The starting design was an antibody Fv modelled against a Streptococcus protein, the Replication initiator A N-terminal domain-containing protein. It sat on the target mainly through its three heavy-chain CDRs, supported by CDR-L3. Every structure and binding outcome described here was computed, and none was measured.

Target sequence: MDYDNENYLIPKILLQDDFYSSLSAKDILVYAVLKDRQIEALEKGWIDTDGSIYLNFKLIELAKMFSCSRTTMIDVMQRLEEVNLIERERVDVFYGYSLPYKTYINEV

Starting design: VH: QVQLVQSGAEVKKPGASVKVSCKAFGYVDDNLGVHWVRQAPGQGLEWVGWILPAAGITNYAQKFQGRVTMTRDTSISTAYMELSRLRSDDTAVYYCARREEGVKGLDIWGQGTMVTVSS VL: DIQMTQSPSSVSASVGDRVTIACRASESVSTHLNWYQQRPGKAPQLLIYAASTLQSGVPSRFSGSGSGTDFTLTINSLQPEDFATYYCQQTYKLPWTFGGGTKLEIK

Predicted starting complex, target first:
Amino acid sequence: MDYDNENYLIPKILLQDDFYSSLSAKDILVYAVLKDRQIEALEKGWIDTDGSIYLNFKLIELAKMFSCSRTTMIDVMQRLEEVNLIERERVDVFYGYSLPYKTYINEV
Amino acid sequence: QVQLVQSGAEVKKPGASVKVSCKAFGYVDDNLGVHWVRQAPGQGLEWVGWILPAAGITNYAQKFQGRVTMTRDTSISTAYMELSRLRSDDTAVYYCARREEGVKGLDIWGQGTMVTVSS
Amino acid sequence: DIQMTQSPSSVSASVGDRVTIACRASESVSTHLNWYQQRPGKAPQLLIYAASTLQSGVPSRFSGSGSGTDFTLTINSLQPEDFATYYCQQTYKLPWTFGGGTKLEIK
Repeated sequence: MDYDNENYLIPKILLQDDFYSSLSAKDILVYAVLKDRQIEALEKGWIDTDGSIYLNFKLIELAKMFSCSRTTMIDVMQRLEEVNLIERERVDVFYGYSLPYKTYINEV
Repeated sequence: QVQLVQSGAEVKKPGASVKVSCKAFGYVDDNLGVHWVRQAPGQGLEWVGWILPAAGITNYAQKFQGRVTMTRDTSISTAYMELSRLRSDDTAVYYCARREEGVKGLDIWGQGTMVTVSS
Repeated sequence: DIQMTQSPSSVSASVGDRVTIACRASESVSTHLNWYQQRPGKAPQLLIYAASTLQSGVPSRFSGSGSGTDFTLTINSLQPEDFATYYCQQTYKLPWTFGGGTKLEIK
């Protein structure tokens, strides 16, 4: 595993393979940030029963990092999911509360 | 497609240890656990535990706690399971297995390693 | 530990028959239930995960249903290659546990 706490790493294939041609530059950068957050997930013990690392985060906080609306970030996440760069699992839906997700970050 | 290739059969005496390797060929995601499952002759499947290669974090079934050690070397995409203080009832085929992204079950299995413990 | 009980332990059937295999968990596992097929001398092969999701490449004559504690694997119109041992497995809590298996034999 490459350890680089000063940089975000962007796989070149995301710009080279036609499979990822639907992704904008913002989409790709969000993916790189999410990959980097897997270090935090390990520190917090976010590991499911099959030994897979997942992320917990509030979408609005991610949107603030990218200076965009929550709605814009919803669209980013959907595009990443459509090309299998992330998977999301809904944990609970009750009484109008926001939906928590486990977010799994896939390799390219 | 990922393939898991395990080390060869072992014959051991009671009290010894055995270390089985599981090398992945093809792309692997080190953020997904590598599982070990064993099967005694004519018997069912028994989960031994998993190792998360990215961090070396392990989880073992209580039955094996204190006798099993799982490790990995991510530079050669290889996971290891060592079982110590072997008994005759540890005679089994030991499989390594993992899942692919998007699949919530063990869809990739090694060929199995027969470990025979006899006096 | 969550105990997984399969029934029957064995079943004899003919090509073309419909077979149903039951799996019961000692406590709820939600939909975190997988089914595997194992032929003699081979590693297990994943058939169904998440109670009802068919693994890629598995024939549509296989189906799974259930949630909570009671689960069923159904094989419609048995084929010669379906004669094997079948295992259920819960993935809800550690340690992961398997059912005792159901051996499907040709009649």

Binder residues carry H: or L: for the heavy or light chain, numbered sequentially along each, and target residues have no prefix. The target loop from I47 to I53 lay against H:N31, H:G33, H:H35, H:W50, H:L52, H:R99 and L:W96. CDR-H1 and CDR-H3 also reached toward E87, N106 and E107. Each step was compared with the best design so far, called the reference.

The first step, H:L32Y, replaced a CDR-H1 leucine that rested against S52. It was predicted to reduce affinity greatly and was dropped. The variant could not be placed with confidence, so no contacts explain the result, though tyrosine's hydroxyl may have been hard to accommodate.

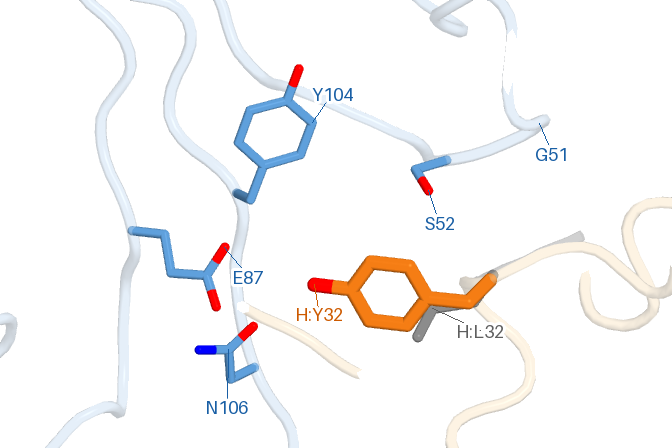
H:L32Y laid onto the earlier pose, with the old side chain gray, the new one orange, and target residues including S52 and Y104 blue. Dashes in these pictures mark polar contacts in a single prediction; a bond that most other predictions lack is treated as absent in the text.

H:E101F changed a CDR-H3 glutamate that lay against N106 and hydrogen-bonded to the E107 backbone. Modelled in complex, the variant appeared a much stronger binder and became the reference. Phenylalanine gave up the hydrogen bond but packed against I86, E87, Y104, I105 and N106. Its ring probably buried more surface, and removing a negative charge near E87 and E107 may also have helped.

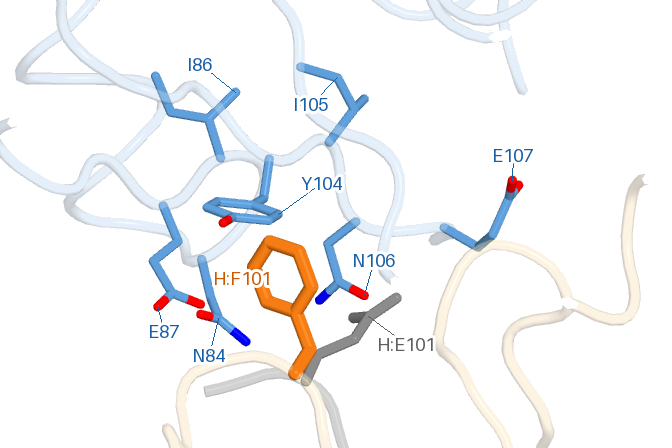
H:E101F with target residues including I86, E87, Y104, I105 and N106.

H:G33L added a side chain to a CDR-H1 glycine whose backbone hydrogen-bonded to that of G51. This gave a far weaker predicted hit than the reference, and glycine stayed. No reliable pose emerged. With the two backbones so close, there was probably no room for leucine.

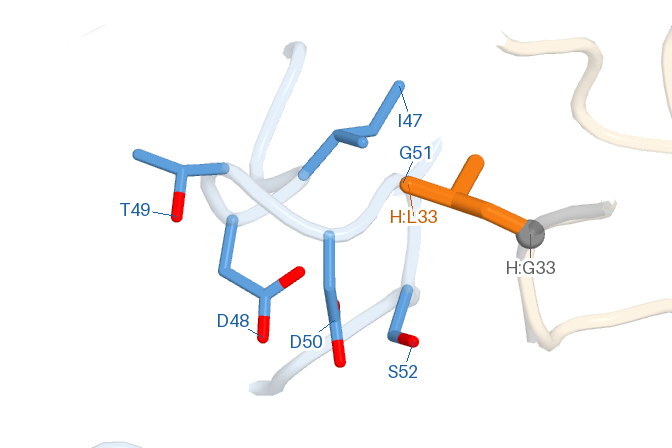
H:G33L laid onto the earlier pose, beside target residues I47 to S52.

The next step paired H:G102N in CDR-H3 with L:L94N in CDR-L3. The glycine had bonded to E87 through its backbone, and the leucine had leaned on T49. Predicted engagement intensified, and both substitutions were carried forward. H:N102 kept the backbone bond, packed against E87 and added a hydrogen bond to N84, while L:N94 stayed against T49 and bonded to its backbone. Nearby, H:R99 traded its bond to S52 for a salt bridge with E87, and H:K104 met E89. The amides plausibly suited these polar surroundings, but neither can be credited alone.

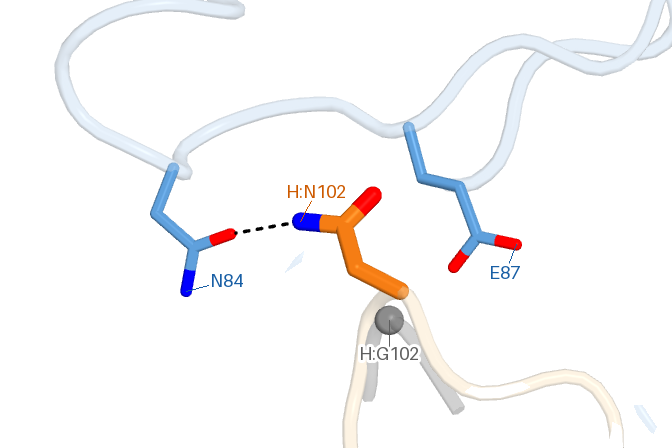
H:G102N with target residues N84 and E87.

H:D29L in CDR-H1 came together with L:H32K in CDR-L1. The aspartate had only grazed I105, N106 and E107, and the histidine had just reached E89. The pair was predicted to reduce affinity sharply and was discarded. Without a trustworthy pose, the loss could not be traced to either change.

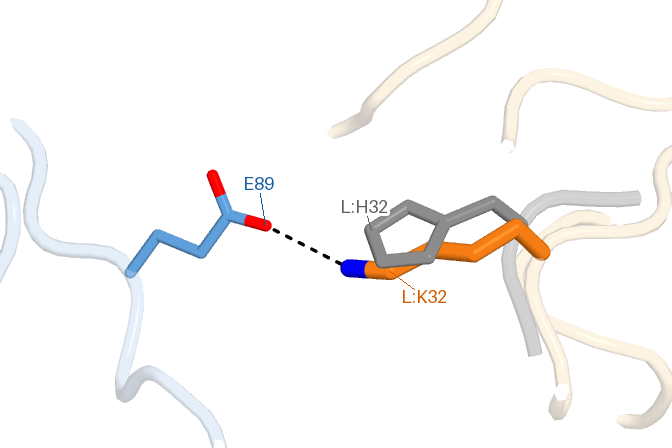
L:H32K with target residue E89.

H:D29L was then made alone, replacing the same lightly engaged aspartate. In the model it seemed a much weaker binder and was not kept. Leucine found no stable contact, and neighbouring H:Y27 lost its hydrogen bonds to N106 and the E107 backbone, along with its packing against E107. A polar residue at H:29 may help position this loop. This substitution could account for the preceding loss, leaving the effect of L:H32K unknown.

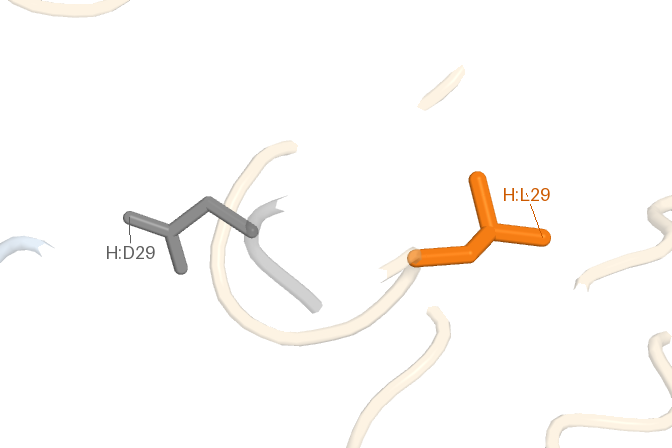
H:D29L with the old binder laid onto the new pose and no target residue close enough to draw.

H:F101L replaced the ring that now touched N84, I86, E87, Y104, I105 and N106. The computed hit was far weaker, so phenylalanine remained. Leucine reached only E87 and N106. Although H:R99 gained packing against D50, H:Y27 lost its bond to N106 and H:K104 left E89. Hydrophobicity alone seemed insufficient, as leucine could not cover the patch as a broad ring did.

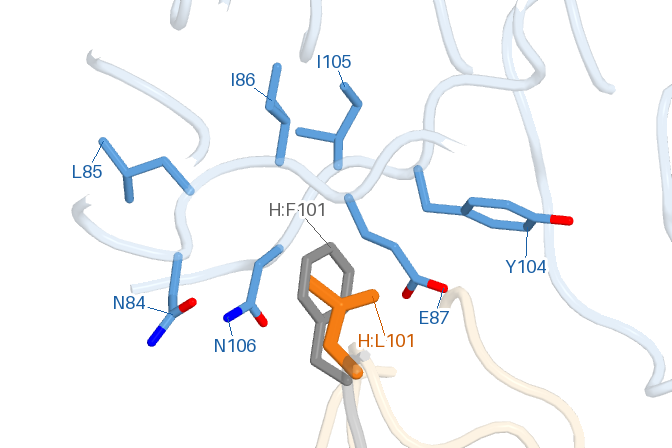
H:F101L with target residues N84 to E87 and Y104 to N106.

H:R99N exchanged the CDR-H3 arginine that formed salt bridges with D50 and E87. Modelled engagement waned steeply, and arginine was retained. The variant's pose was uncertain, but a short, neutral asparagine could hardly span those acidic residues or offset their charge.

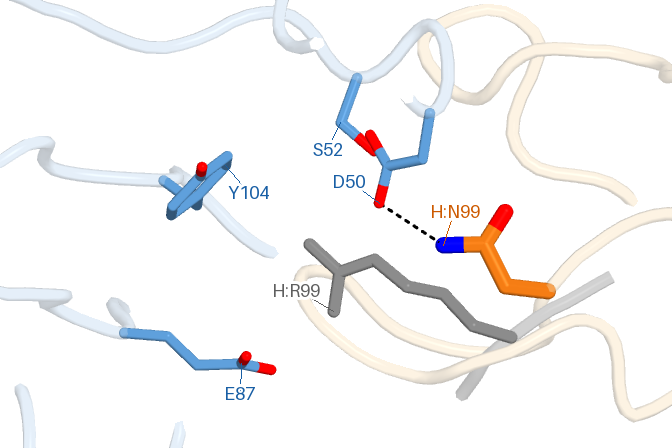
H:R99N with target residues D50, S52, E87 and Y104.

H:D29K reversed the charge of the aspartate that skimmed I105, N106 and E107. It was predicted to enhance affinity and became the reference. Lysine hydrogen-bonded to N106 and the E107 backbone, while H:Y27 gave up its bond to N106. H:N31 shifted a bond from E107 to the I105 backbone, and H:R99 returned from E87 to S52. A long, positive hydrogen-bond donor probably suited the target's acidic C-terminal end better than aspartate or leucine.

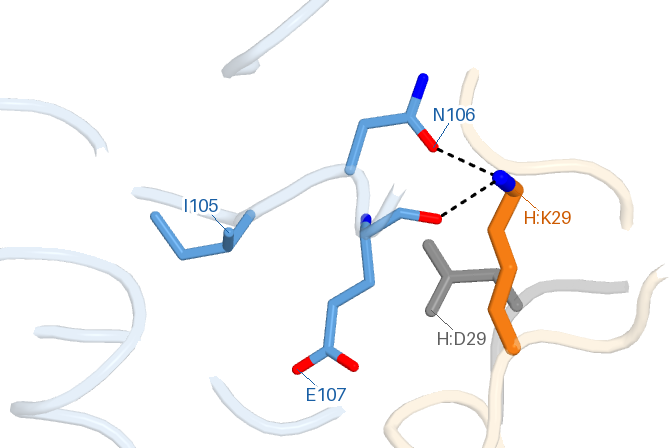
H:D29K with target residues I105, N106 and E107.

H:L32F replaced a leucine that by now only brushed G51 and S52. The modelled variant seemed no different as a binder, and the reference stood. Phenylalanine packed against S52 and Y104, H:F101 gained contact with N84 and L85, and H:R99 switched from S52 to E87, all without net benefit. Tolerance of this ring suggests that tyrosine's hydroxyl was the earlier problem, although the surrounding design had changed too.

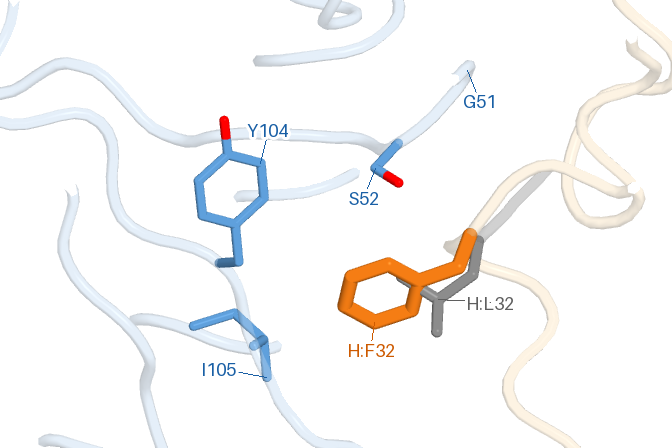
H:L32F with target residues G51, S52, Y104 and I105.

H:K29L was next combined with L:W96L. The lysine had bonded to N106 and the E107 backbone, while the CDR-L3 tryptophan had covered T49 and D50 and bonded to both the side chain and backbone of T49. The result was a weaker predicted hit, and neither change was kept. H:L29 made no lasting contact, L:L96 retained only packing against T49, and L:N94 lost its own packing there amid other rearrangements. Lost hydrogen bonds at both sites probably mattered, in unknown proportions.

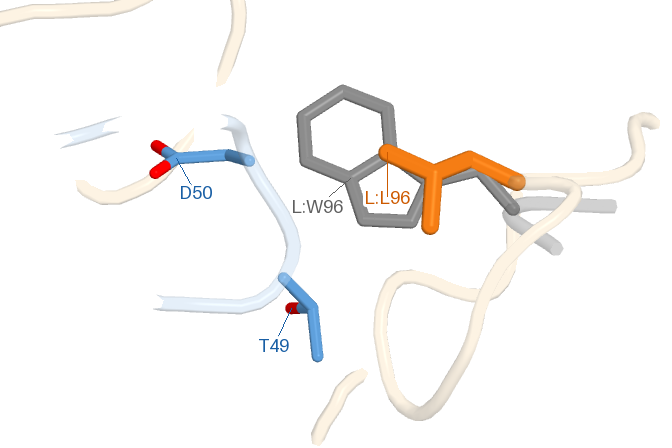
L:W96L with target residues T49 and D50.

H:F101L was tried again, now alongside H:K29, with the ring lying across I86, E87, Y104, I105 and N106. Computed engagement waned, and the reference was unchanged. Leucine held I86, E87 and N106 but missed Y104 and I105, and H:K29 lost its bond to the E107 backbone. New contacts from H:R99 and H:N102 to E87 apparently did not make up for the smaller footprint.

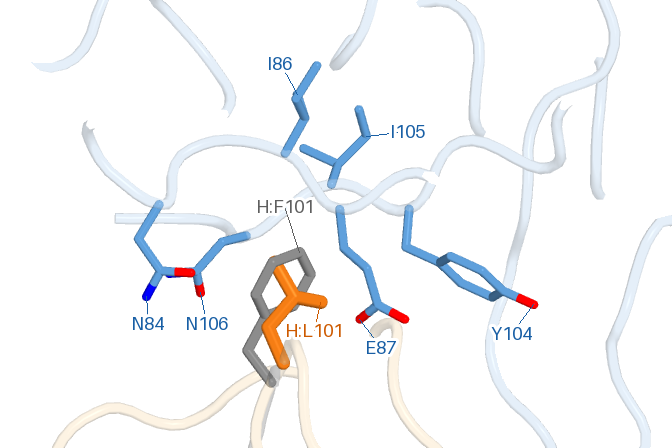
H:F101L with target residues including I86, E87, Y104 and N106.

Another step joined H:L32F to L:K93S in CDR-L3. The leucine had made glancing contact with G51 and S52, as had the lysine with T49. The pair was predicted to preserve affinity and was not adopted. The ring again met S52 and Y104, with the same shifts around it, while serine stayed at the fringe of T49 and seemed to add little.

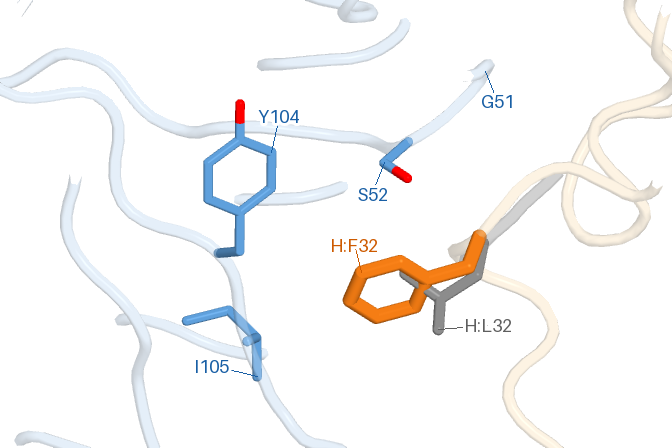
H:L32F in the paired variant, with target residues G51, S52, Y104 and I105.

H:L52S altered the CDR-H2 leucine nestled against I47 and I53. As modelled, the variant looked a much weaker binder and was set aside. It had no dependable pose, but a small, polar serine would probably leave those isoleucines poorly covered.

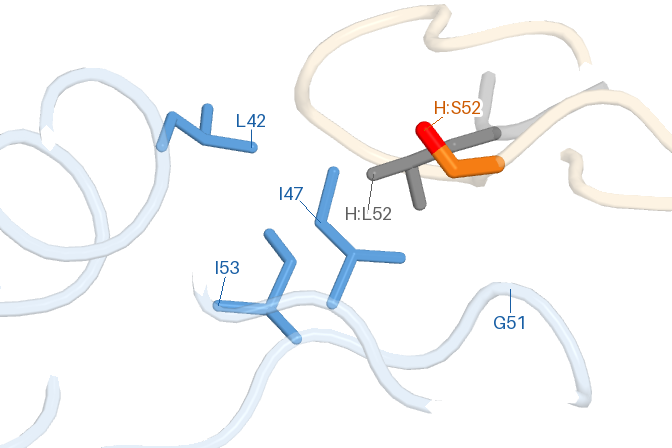
H:L52S laid onto the earlier pose, with target residues L42, I47, G51 and I53.

L:K93S was then made alone, at the lysine that scarcely reached T49. It gave a comparable predicted hit, so lysine stayed. Serine touched T49 just as faintly, suggesting that neither length nor charge mattered much at this edge.

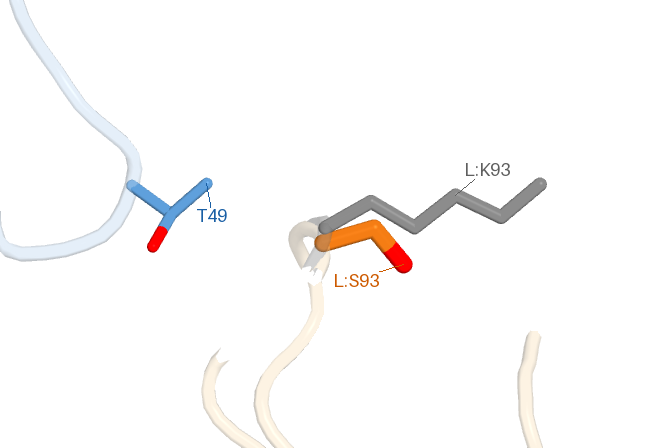
L:K93S with target residue T49.

H:G33A added a methyl group to the glycine paired with the G51 backbone. Predicted engagement persisted essentially unchanged, and the reference was kept. Alanine packed against G51 in place of the hydrogen bond, while H:N31 lost its hold on I53 and H:L52 its contact with I47. The site apparently could adjust to a methyl group, though not to leucine's bulk.

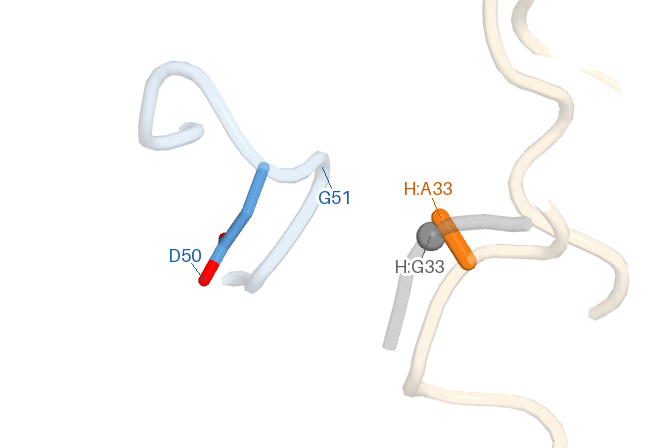
H:G33A with target residues D50 and G51.

H:L52D put an acid in place of the leucine touching I47 and I53. It was predicted to reduce affinity greatly and was dropped. No convincing pose was found. Together with the serine result, this suggests a need for a nonpolar partner here, and burying a charge against isoleucines would probably add a further cost.

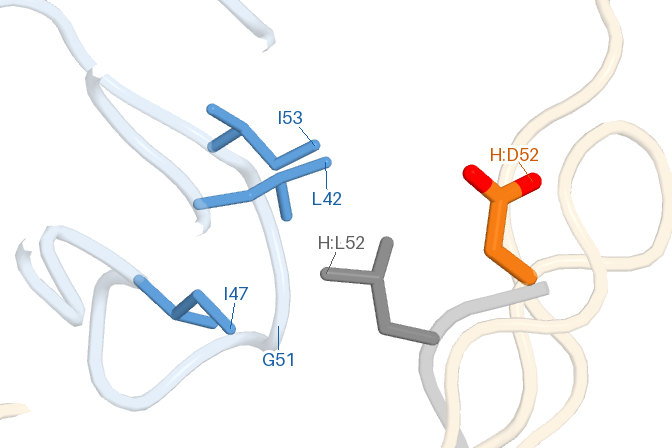
H:L52D with target residues L42, I47, G51 and I53.

The best design overall carried H:D29K, H:E101F, H:G102N and L:L94N. It was predicted to bind far better than the start, with a confidently modelled interface.

Final design: VH: QVQLVQSGAEVKKPGASVKVSCKAFGYVKDNLGVHWVRQAPGQGLEWVGWILPAAGITNYAQKFQGRVTMTRDTSISTAYMELSRLRSDDTAVYYCARREFNVKGLDIWGQGTMVTVSS VL: DIQMTQSPSSVSASVGDRVTIACRASESVSTHLNWYQQRPGKAPQLLIYAASTLQSGVPSRFSGSGSGTDFTLTINSLQPEDFATYYCQQTYKNPWTFGGGTKLEIK

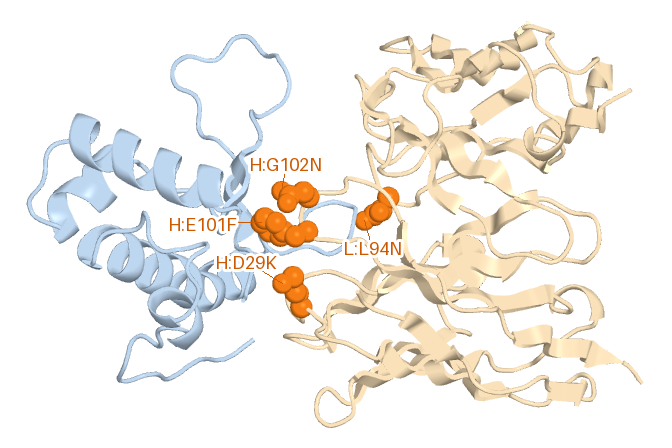
The whole final complex, with the target pale blue, the binder pale orange and the side chains that differ from the start as orange spheres.

Against this target, the predictions favor a binder that closely enfolds the I47 to I53 loop. That means a hydrophobic leucine at H:52 against the isoleucines, arginine at H:99 to pair with D50, and glycine or alanine at H:33 beside G51. H:N31, H:H35, H:W50 and L:W96 complete that grip, although their individual contributions were not isolated. On the neighbouring surface, the predictions favor a broad aromatic ring at H:101 and lysine at H:29 to reach N106 and E107. Asparagines at H:102 and L:94, favored as a pair, supply hydrogen bonds to N84 and T49. L:93 tolerates serine and H:32 tolerates phenylalanine. The models argue against tyrosine at H:32, bulk at H:33, leucine at H:29 or H:101, a short neutral residue at H:99, and a small polar or acidic one at H:52.